Nanobody design against a BON domain-containing protein from Planctomycetia

The site on this BON domain-containing protein from Planctomycetia posed a problem of mixed chemistry. Leucines on its helices lay among charged residues, histidines and proline-containing loops, so a binder had to cover greasy surface without stranding polar groups. All structures and effects described here were computed, and none rests on a binding measurement.

Target sequence: MTKSNIRPLLEEIESKARSLLSSSPISELRRLKIESADDGLCLLGSLSTWHHKQLAQELVRRLSPAPIPIRNLTSVRSEYER

Starting nanobody (VHH, 118 residues): QVQLVESGGGLVQAGGSLRLSCAASRSTFGSFVMGWYRQAPGKQRELVADILTRGIIVYADSVKGRFTIARDNAKNTAYLQMNSLKPEDTAVYYCNAILADPSGNSLWGQGTQVTVSS

Computed backbone of the complex, before any changes:
Amino acid sequence: MTKSNIRPLLEEIESKARSLLSSSPISELRRLKIESADDGLCLLGSLSTWHHKQLAQELVRRLSPAPIPIRNLTSVRSEYER
Amino acid sequence: QVQLVESGGGLVQAGGSLRLSCAASRSTFGSFVMGWYRQAPGKQRELVADILTRGIIVYADSVKGRFTIARDNAKNTAYLQMNSLKPEDTAVYYCNAILADPSGNSLWGQGTQVTVSS
């Protein structure tokens, strides 16, 4: 698969991910940002729990029938940092 | 307690059709994500189709044009219409759901066998 073939796929997945996350019942997921990077996607934002970090990655993964790199760069706020 | 119940599997000749159903047994929430995965003997489980809120649908390339996923949000039920079946579609088909609750936990069904004979 050439670079030109993967870019339309990445753009479609990115668009679907923004739409999906904006409709989530979990408000923190609605605020996440998705950015394209080389041959994959990056997830960005601040989350309160590890569970929400894992869920965000799972949701984006489900949008692609092929394995693409997903870099989960979200941070989890520690309750000890409050 | 919410459970997923699959139905509609079976034996069918190549070129035939089957319709799978997956229902959440009890839920005070609608479904956020519903989908179908399949696993053939000796292979890894793979995504077949997802149907999400806001009209987002994803198909595996191997089933595009042959399978159609739909959902009935009022019943928390998803359907997979499988047409033009091929022997390579033989697998156990699993329903998966993420309900529209704040926890976001994923639920799996026990699977239904689909066998396509040549």

Numbering runs sequentially along each chain and follows no antibody scheme. Mutations were all in the binder, and each candidate was built on and compared with the reference, the best design up to that point. The first reference was the starting nanobody, which could not be placed reliably on the target.

1. F32Y/I57M was predicted to bind worse. It added a hydroxyl to an aromatic ring in CDR1 and made a CDR2 side chain more flexible. Neither design had a dependable binding mode, so contacts could not explain the result.

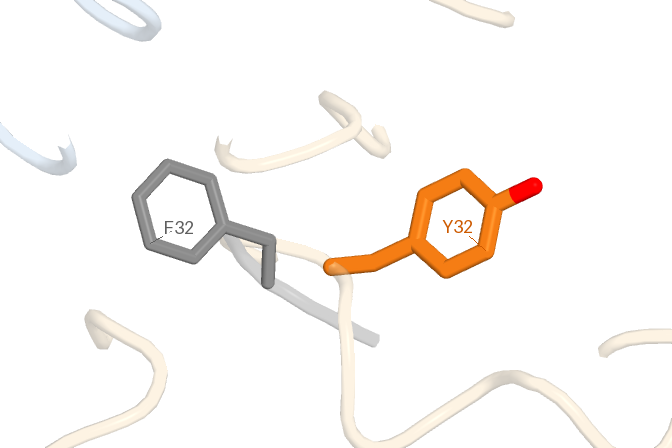
F32Y with the old binder laid onto the new pose, old side chain gray and new orange; target residues, otherwise blue, are too distant to be drawn. Throughout, dashed lines are the polar contacts of just the one model drawn; the text goes by what most predictions agree on, which may be fewer bonds.

2. F32W alone was also predicted to be harmful. Enlarging the CDR1 ring left the placement unresolved, with no interface to interpret.

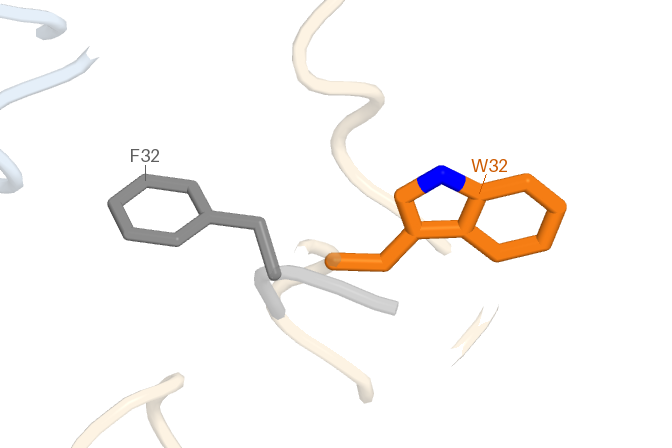
F32W with the old binder laid onto the new pose and no target residue near enough to draw.

3. P102K, in CDR3, was predicted to be harmless but no help. Exchanging rigid proline for flexible, positive lysine left the binding mode uncertain, and the starting design remained the reference.

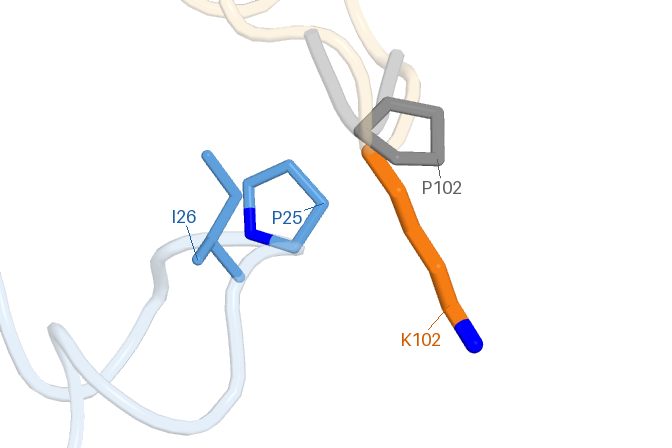
P102K with target P25 and I26.

4. For S103V/G104D, the prediction was worse binding. A branched hydrophobe and an acid replaced two small CDR3 residues, again without a trustworthy pose to show why this mattered.

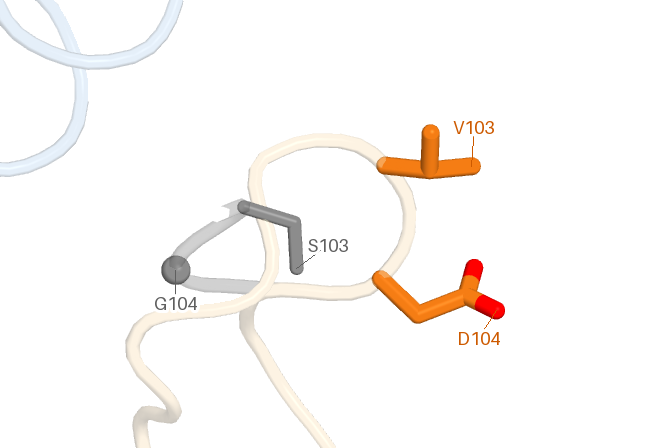
S103V/G104D with the old binder laid onto the new pose and no target residue near enough to draw.

5. S103R/N105R was predicted to bind better and became the reference. With these CDR3 arginines a defined pose emerged, in which R103 made a backbone hydrogen bond to target H51 and R105 had no lasting contact. A backbone bond does not itself require arginine, and neither mutation was tested separately.

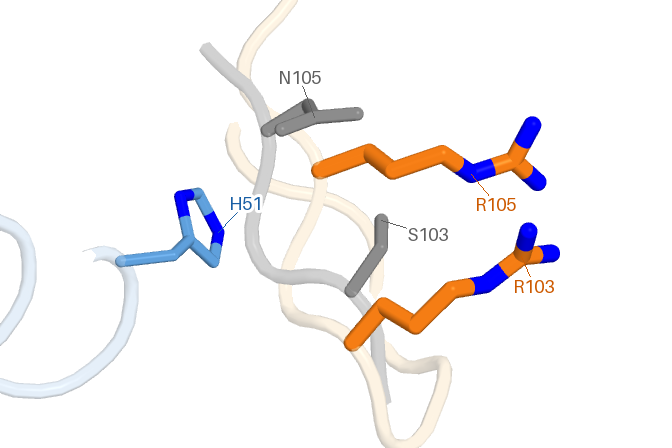
S103R/N105R with target H51.

6. F32W, tried on this new reference, was predicted to be very harmful. Binder F32 had rested against target L20, S23, S24, P25 and L59, a largely nonpolar patch where helices meet a loop. With tryptophan the complex lost its defined pose, suggesting that the larger ring was not readily accommodated in this background.

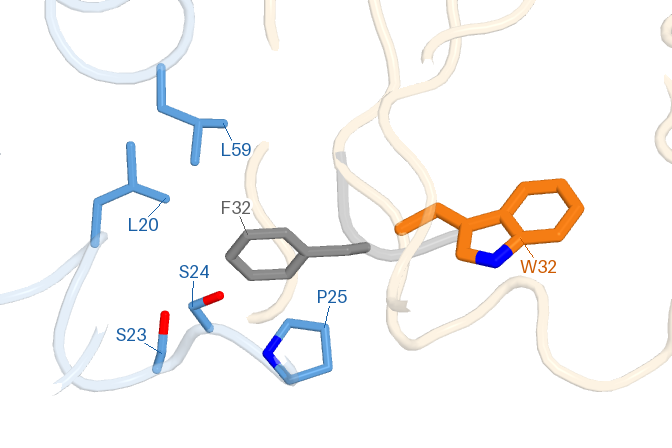
F32W laid onto the earlier design's pose, with target L20, S23, S24, P25 and L59.

7. F32W/V33I was predicted to bind far worse. Next to F32 in CDR1, V33 had leaned on target L59, and enlarging both residues left no reliable placement. Since F32W alone had done the same, the effect of isoleucine could not be judged.

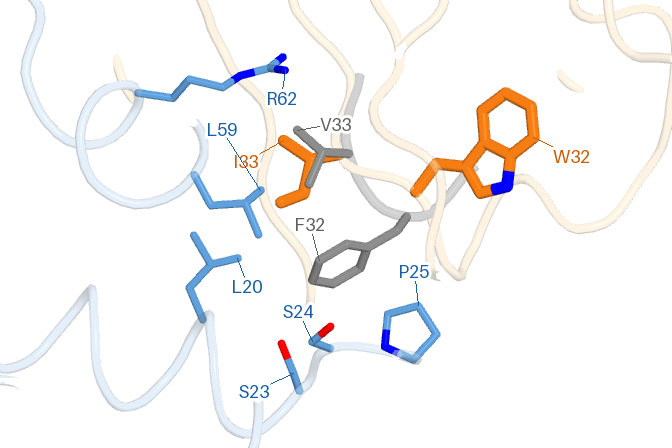
F32W/V33I laid onto the earlier design's pose, with target L20, S23, S24, P25, L59 and R62.

8. F32W/G55D was predicted to be helpful, and both mutations were carried forward. W32 kept the contacts with target L20, S24, P25 and L59, and reached L29 while leaving S23. Binder P102 gained a backbone hydrogen bond to target H52, and binder D50 stopped packing against target R62. Only G55D separated this candidate from candidate 6, yet CDR2 position 55 had no persistent contact before or after. Aspartate may have acted indirectly, through loop shape or overall charge.

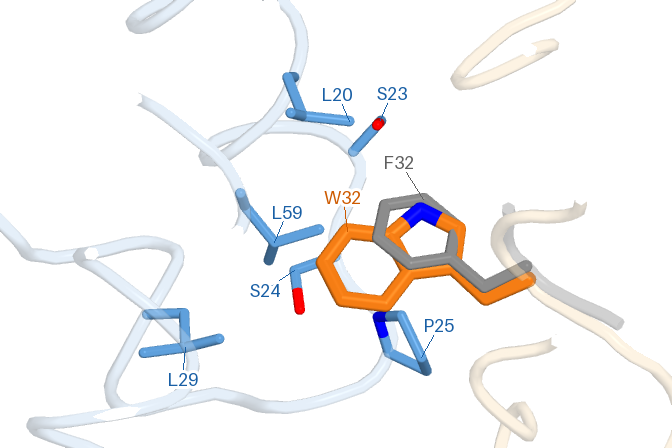
F32W with target L20, S23, S24, P25, L29 and L59.

9. P102I/S106K, both in CDR3, was predicted to bind much worse. P102 had made the backbone bond to target H52, while S106 only grazed target E58. Although lysine might have complemented that acid, the pose became uncertain. Losing proline's restraint on the loop was a possible cause, but the pair was not separated.

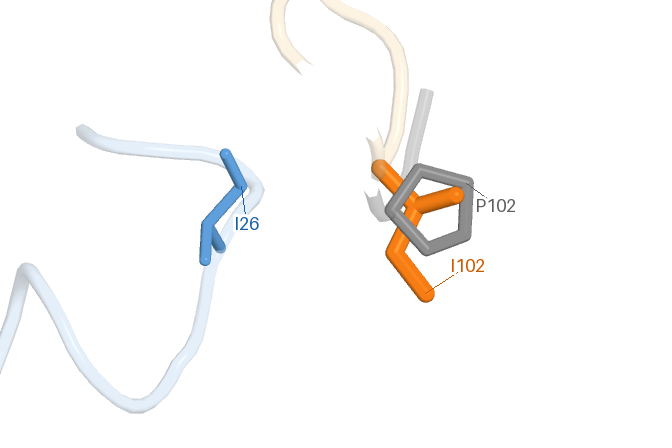
P102I with target I26.

10. R54P was predicted to be helpful and entered the reference. Neither residue at this CDR2 position held a contact with the target, so the interface did not explain the gain. Proline may have stiffened the loop, or removing a positive charge may have suited a site bearing K16 and R62.

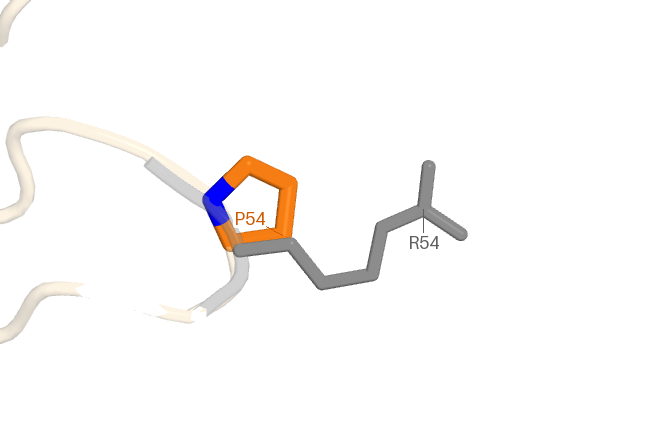
R54P, with no target residue near enough to draw.

11. D50Q/N96G was predicted to be severely harmful. D50 in CDR2 had formed a salt bridge with target R62, and N96 in CDR3 had hydrogen-bonded to the same arginine. The mutations removed the charge of one partner and the side chain of the other. No dependable pose remained, which suggested that R62 was an anchor.

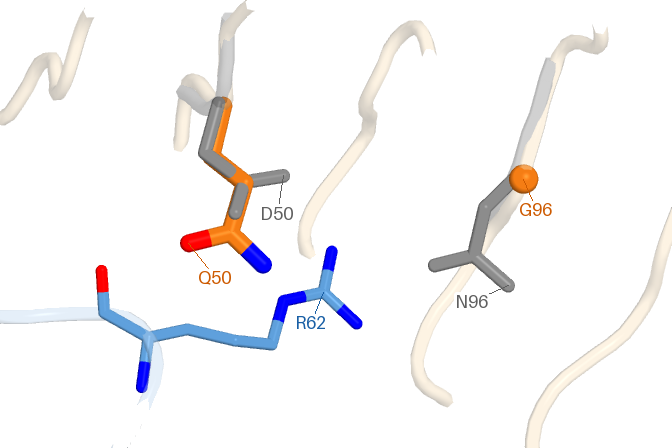
D50Q/N96G laid onto the earlier design's pose, with target R62.

12. With A100V, binding was predicted to be worse. Valine at this CDR3 position still lay against target P25, as alanine had, but binder W32 lost a contact with target I26. The extra bulk probably disturbed the fit around that target loop.

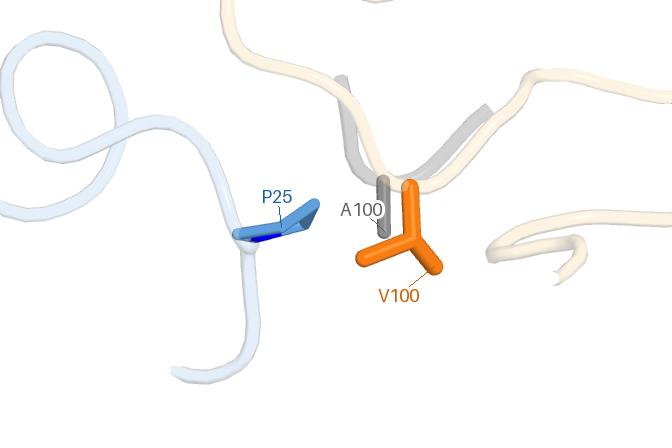
A100V with target P25.

13. I98L/G104S, in CDR3, was predicted to bind far worse. L98 kept isoleucine's contacts with target L55 and L59 and also reached R62. S104 touched target L55 but lacked glycine's backbone hydrogen bond to H51. Binder W32 lost I26, and framework Y37 lost both its hydrogen bond and its packing with R62. The new contacts apparently could not make up for these losses.

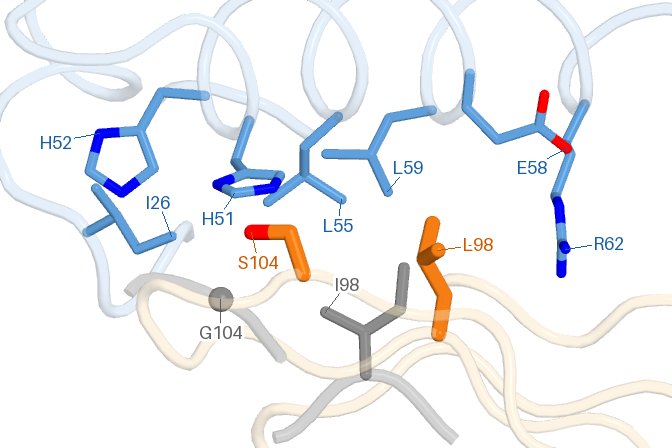
I98L/G104S with target I26, H51, H52, L55, E58, L59 and R62.

14. T53L/Y59I, in CDR2, was predicted to be strongly harmful. T53 had sat against target L20, whereas leucine merely brushed L20 and S23. Position 59 stayed at the fringe of target P65, and binder L47 gained a contact with target R62. A more hydrophobic residue at 53 thus packed less well, perhaps because it was too long, although Y59I may have contributed to the outcome.

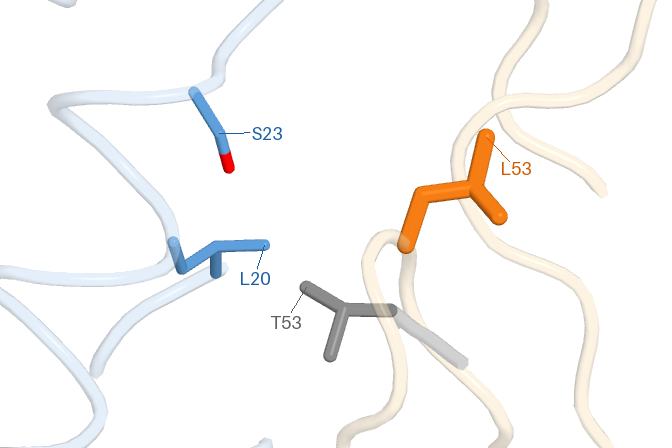
T53L with target L20 and S23.

15. Worse binding was predicted for L52M/T53R. In CDR2, methionine preserved leucine's contacts with target L20 and L63, and binder I56 gained one with L20. R53 only skimmed L20 and S23, as L53 had, again suggesting that compact threonine fitted better. The share due to L52M was unknown.

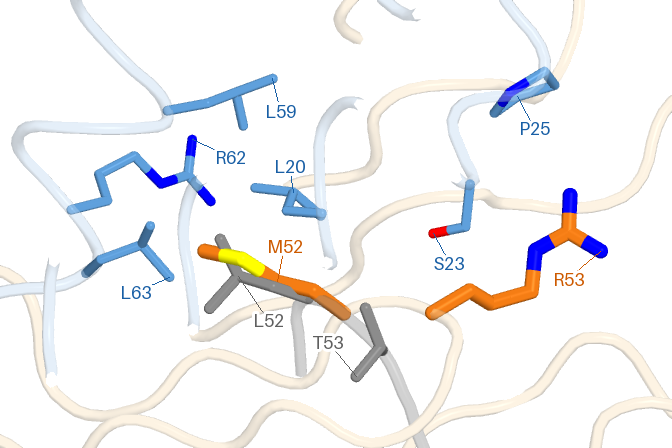
L52M/T53R with target L20, S23, P25, L59, R62 and L63.

16. V33T/I56D was predicted to bind much worse. V33 in CDR1 had lightly touched target L59 and R62, and I56 in CDR2 had lain against target K16. Both became polar, and the pose was no longer reliable. Aspartate might have paired with lysine, but lysine's hydrocarbon stem also offers a packing surface, which isoleucine may have been using.

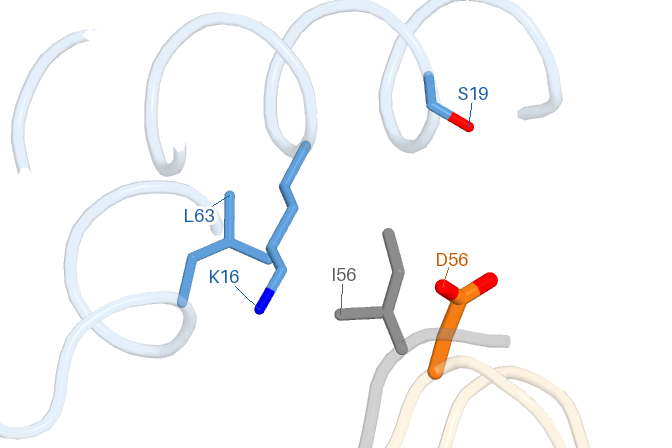
I56D laid onto the earlier design's pose, with target K16, S19 and L63.

17. S31P/R105T was predicted to bind better and was adopted as the reference. CDR1 position 31 had no stable contact in either form. In CDR3, threonine gave up arginine's glancing touch on target H51, while binder R103 now packed against that histidine. A stiffer CDR1 or more room for R103 could have accounted for the gain, but neither mutation was isolated.

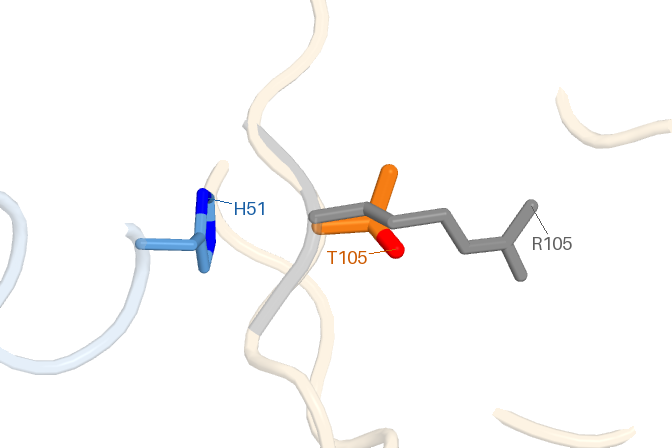
R105T with target H51.

18. D50E/N96Q was predicted to be harmful. Each partner of target R62 grew by one methylene. E50 kept the salt bridge and added packing, but Q96 made only marginal contact in place of asparagine's hydrogen bond. Binder Y37 lost its packing against R62, and I98 its contact with target L55. Side-chain length seemed to matter even with the chemistry conserved.

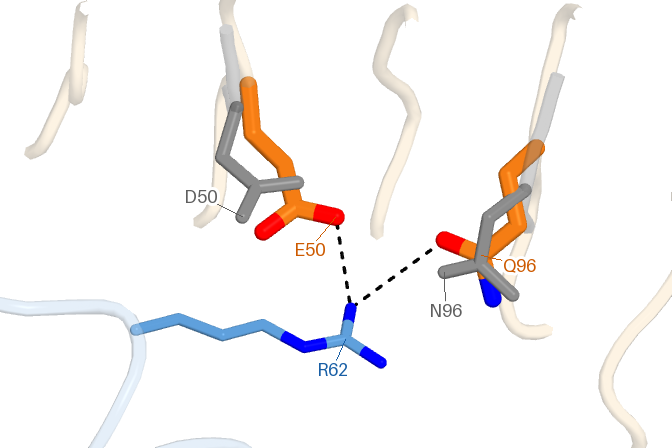
D50E/N96Q with target R62.

19. Y59R/N96K was predicted to bind far worse. Binder position 59 remained barely within reach of target P65. K96 formed a salt bridge with target E58, but replaced the hydrogen bond to R62 with a nearby positive charge. Binder Y37 no longer packed against R62, nor T53 against L20. Repulsion plausibly outweighed the new ion pair, though Y59R could have played a part.

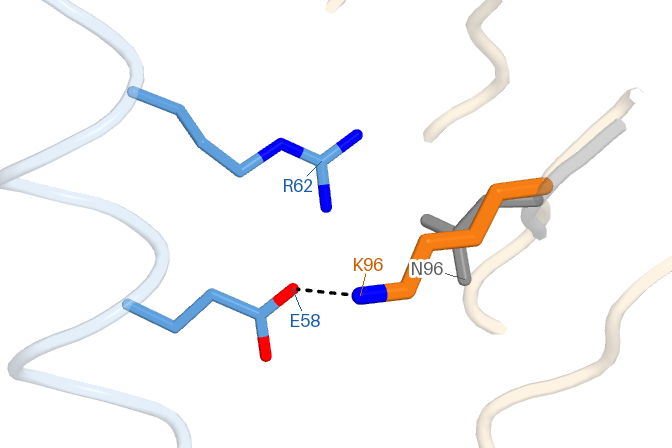
N96K with target E58 and R62.

The best design overall was candidate 17, which differed from the start by S31P/F32W/R54P/G55D/S103R/N105T. It was predicted to bind far better than the starting nanobody, and its modelled interface was well defined.

Final sequence: QVQLVESGGGLVQAGGSLRLSCAASRSTFGPWVMGWYRQAPGKQRELVADILTPDIIVYADSVKGRFTIARDNAKNTAYLQMNSLKPEDTAVYYCNAILADPRGTSLWGQGTQVTVSS

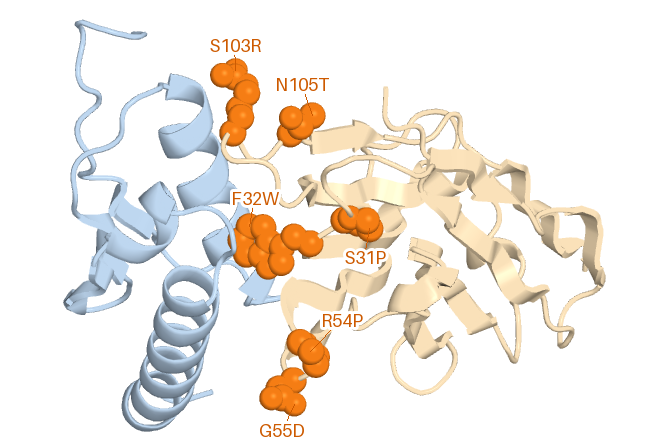
The whole final complex, with the target pale blue, the binder pale orange and side chains that differ from the start as orange spheres.

The predictions favored a closely fitted hydrophobic cover for the target's leucines. Binder W32 spanned target L20, S24, P25, I26, L29 and L59, although tryptophan was beneficial only alongside D55. Binder I98 covered L55 and L59, L52 met L20, R62 and L63, V58 met L63 and P65, and I56 lay against K16. Small residues were preferred at 100, against P25, and apparently at 53, against L20.

For target R62, they favored short polar partners: a salt bridge from D50 and hydrogen bonds from N96 and framework Y37. At target H51 and H52, the favored CDR3 offered backbone hydrogen bonds through P102, R103 and G104, with R103 also packing against H51 and forming a salt bridge with target E81. Away from the contacts, prolines at 31 and 54 accompanied predicted gains.

The changes to avoid, mostly inferred from paired mutations, were extra bulk at binder positions 53 and 100, polar replacements at 33 and 56, and loss of P102 or G104 from the docked loop. The predictions also disfavored lengthening or removing the partners of target R62, or placing a positive charge beside it.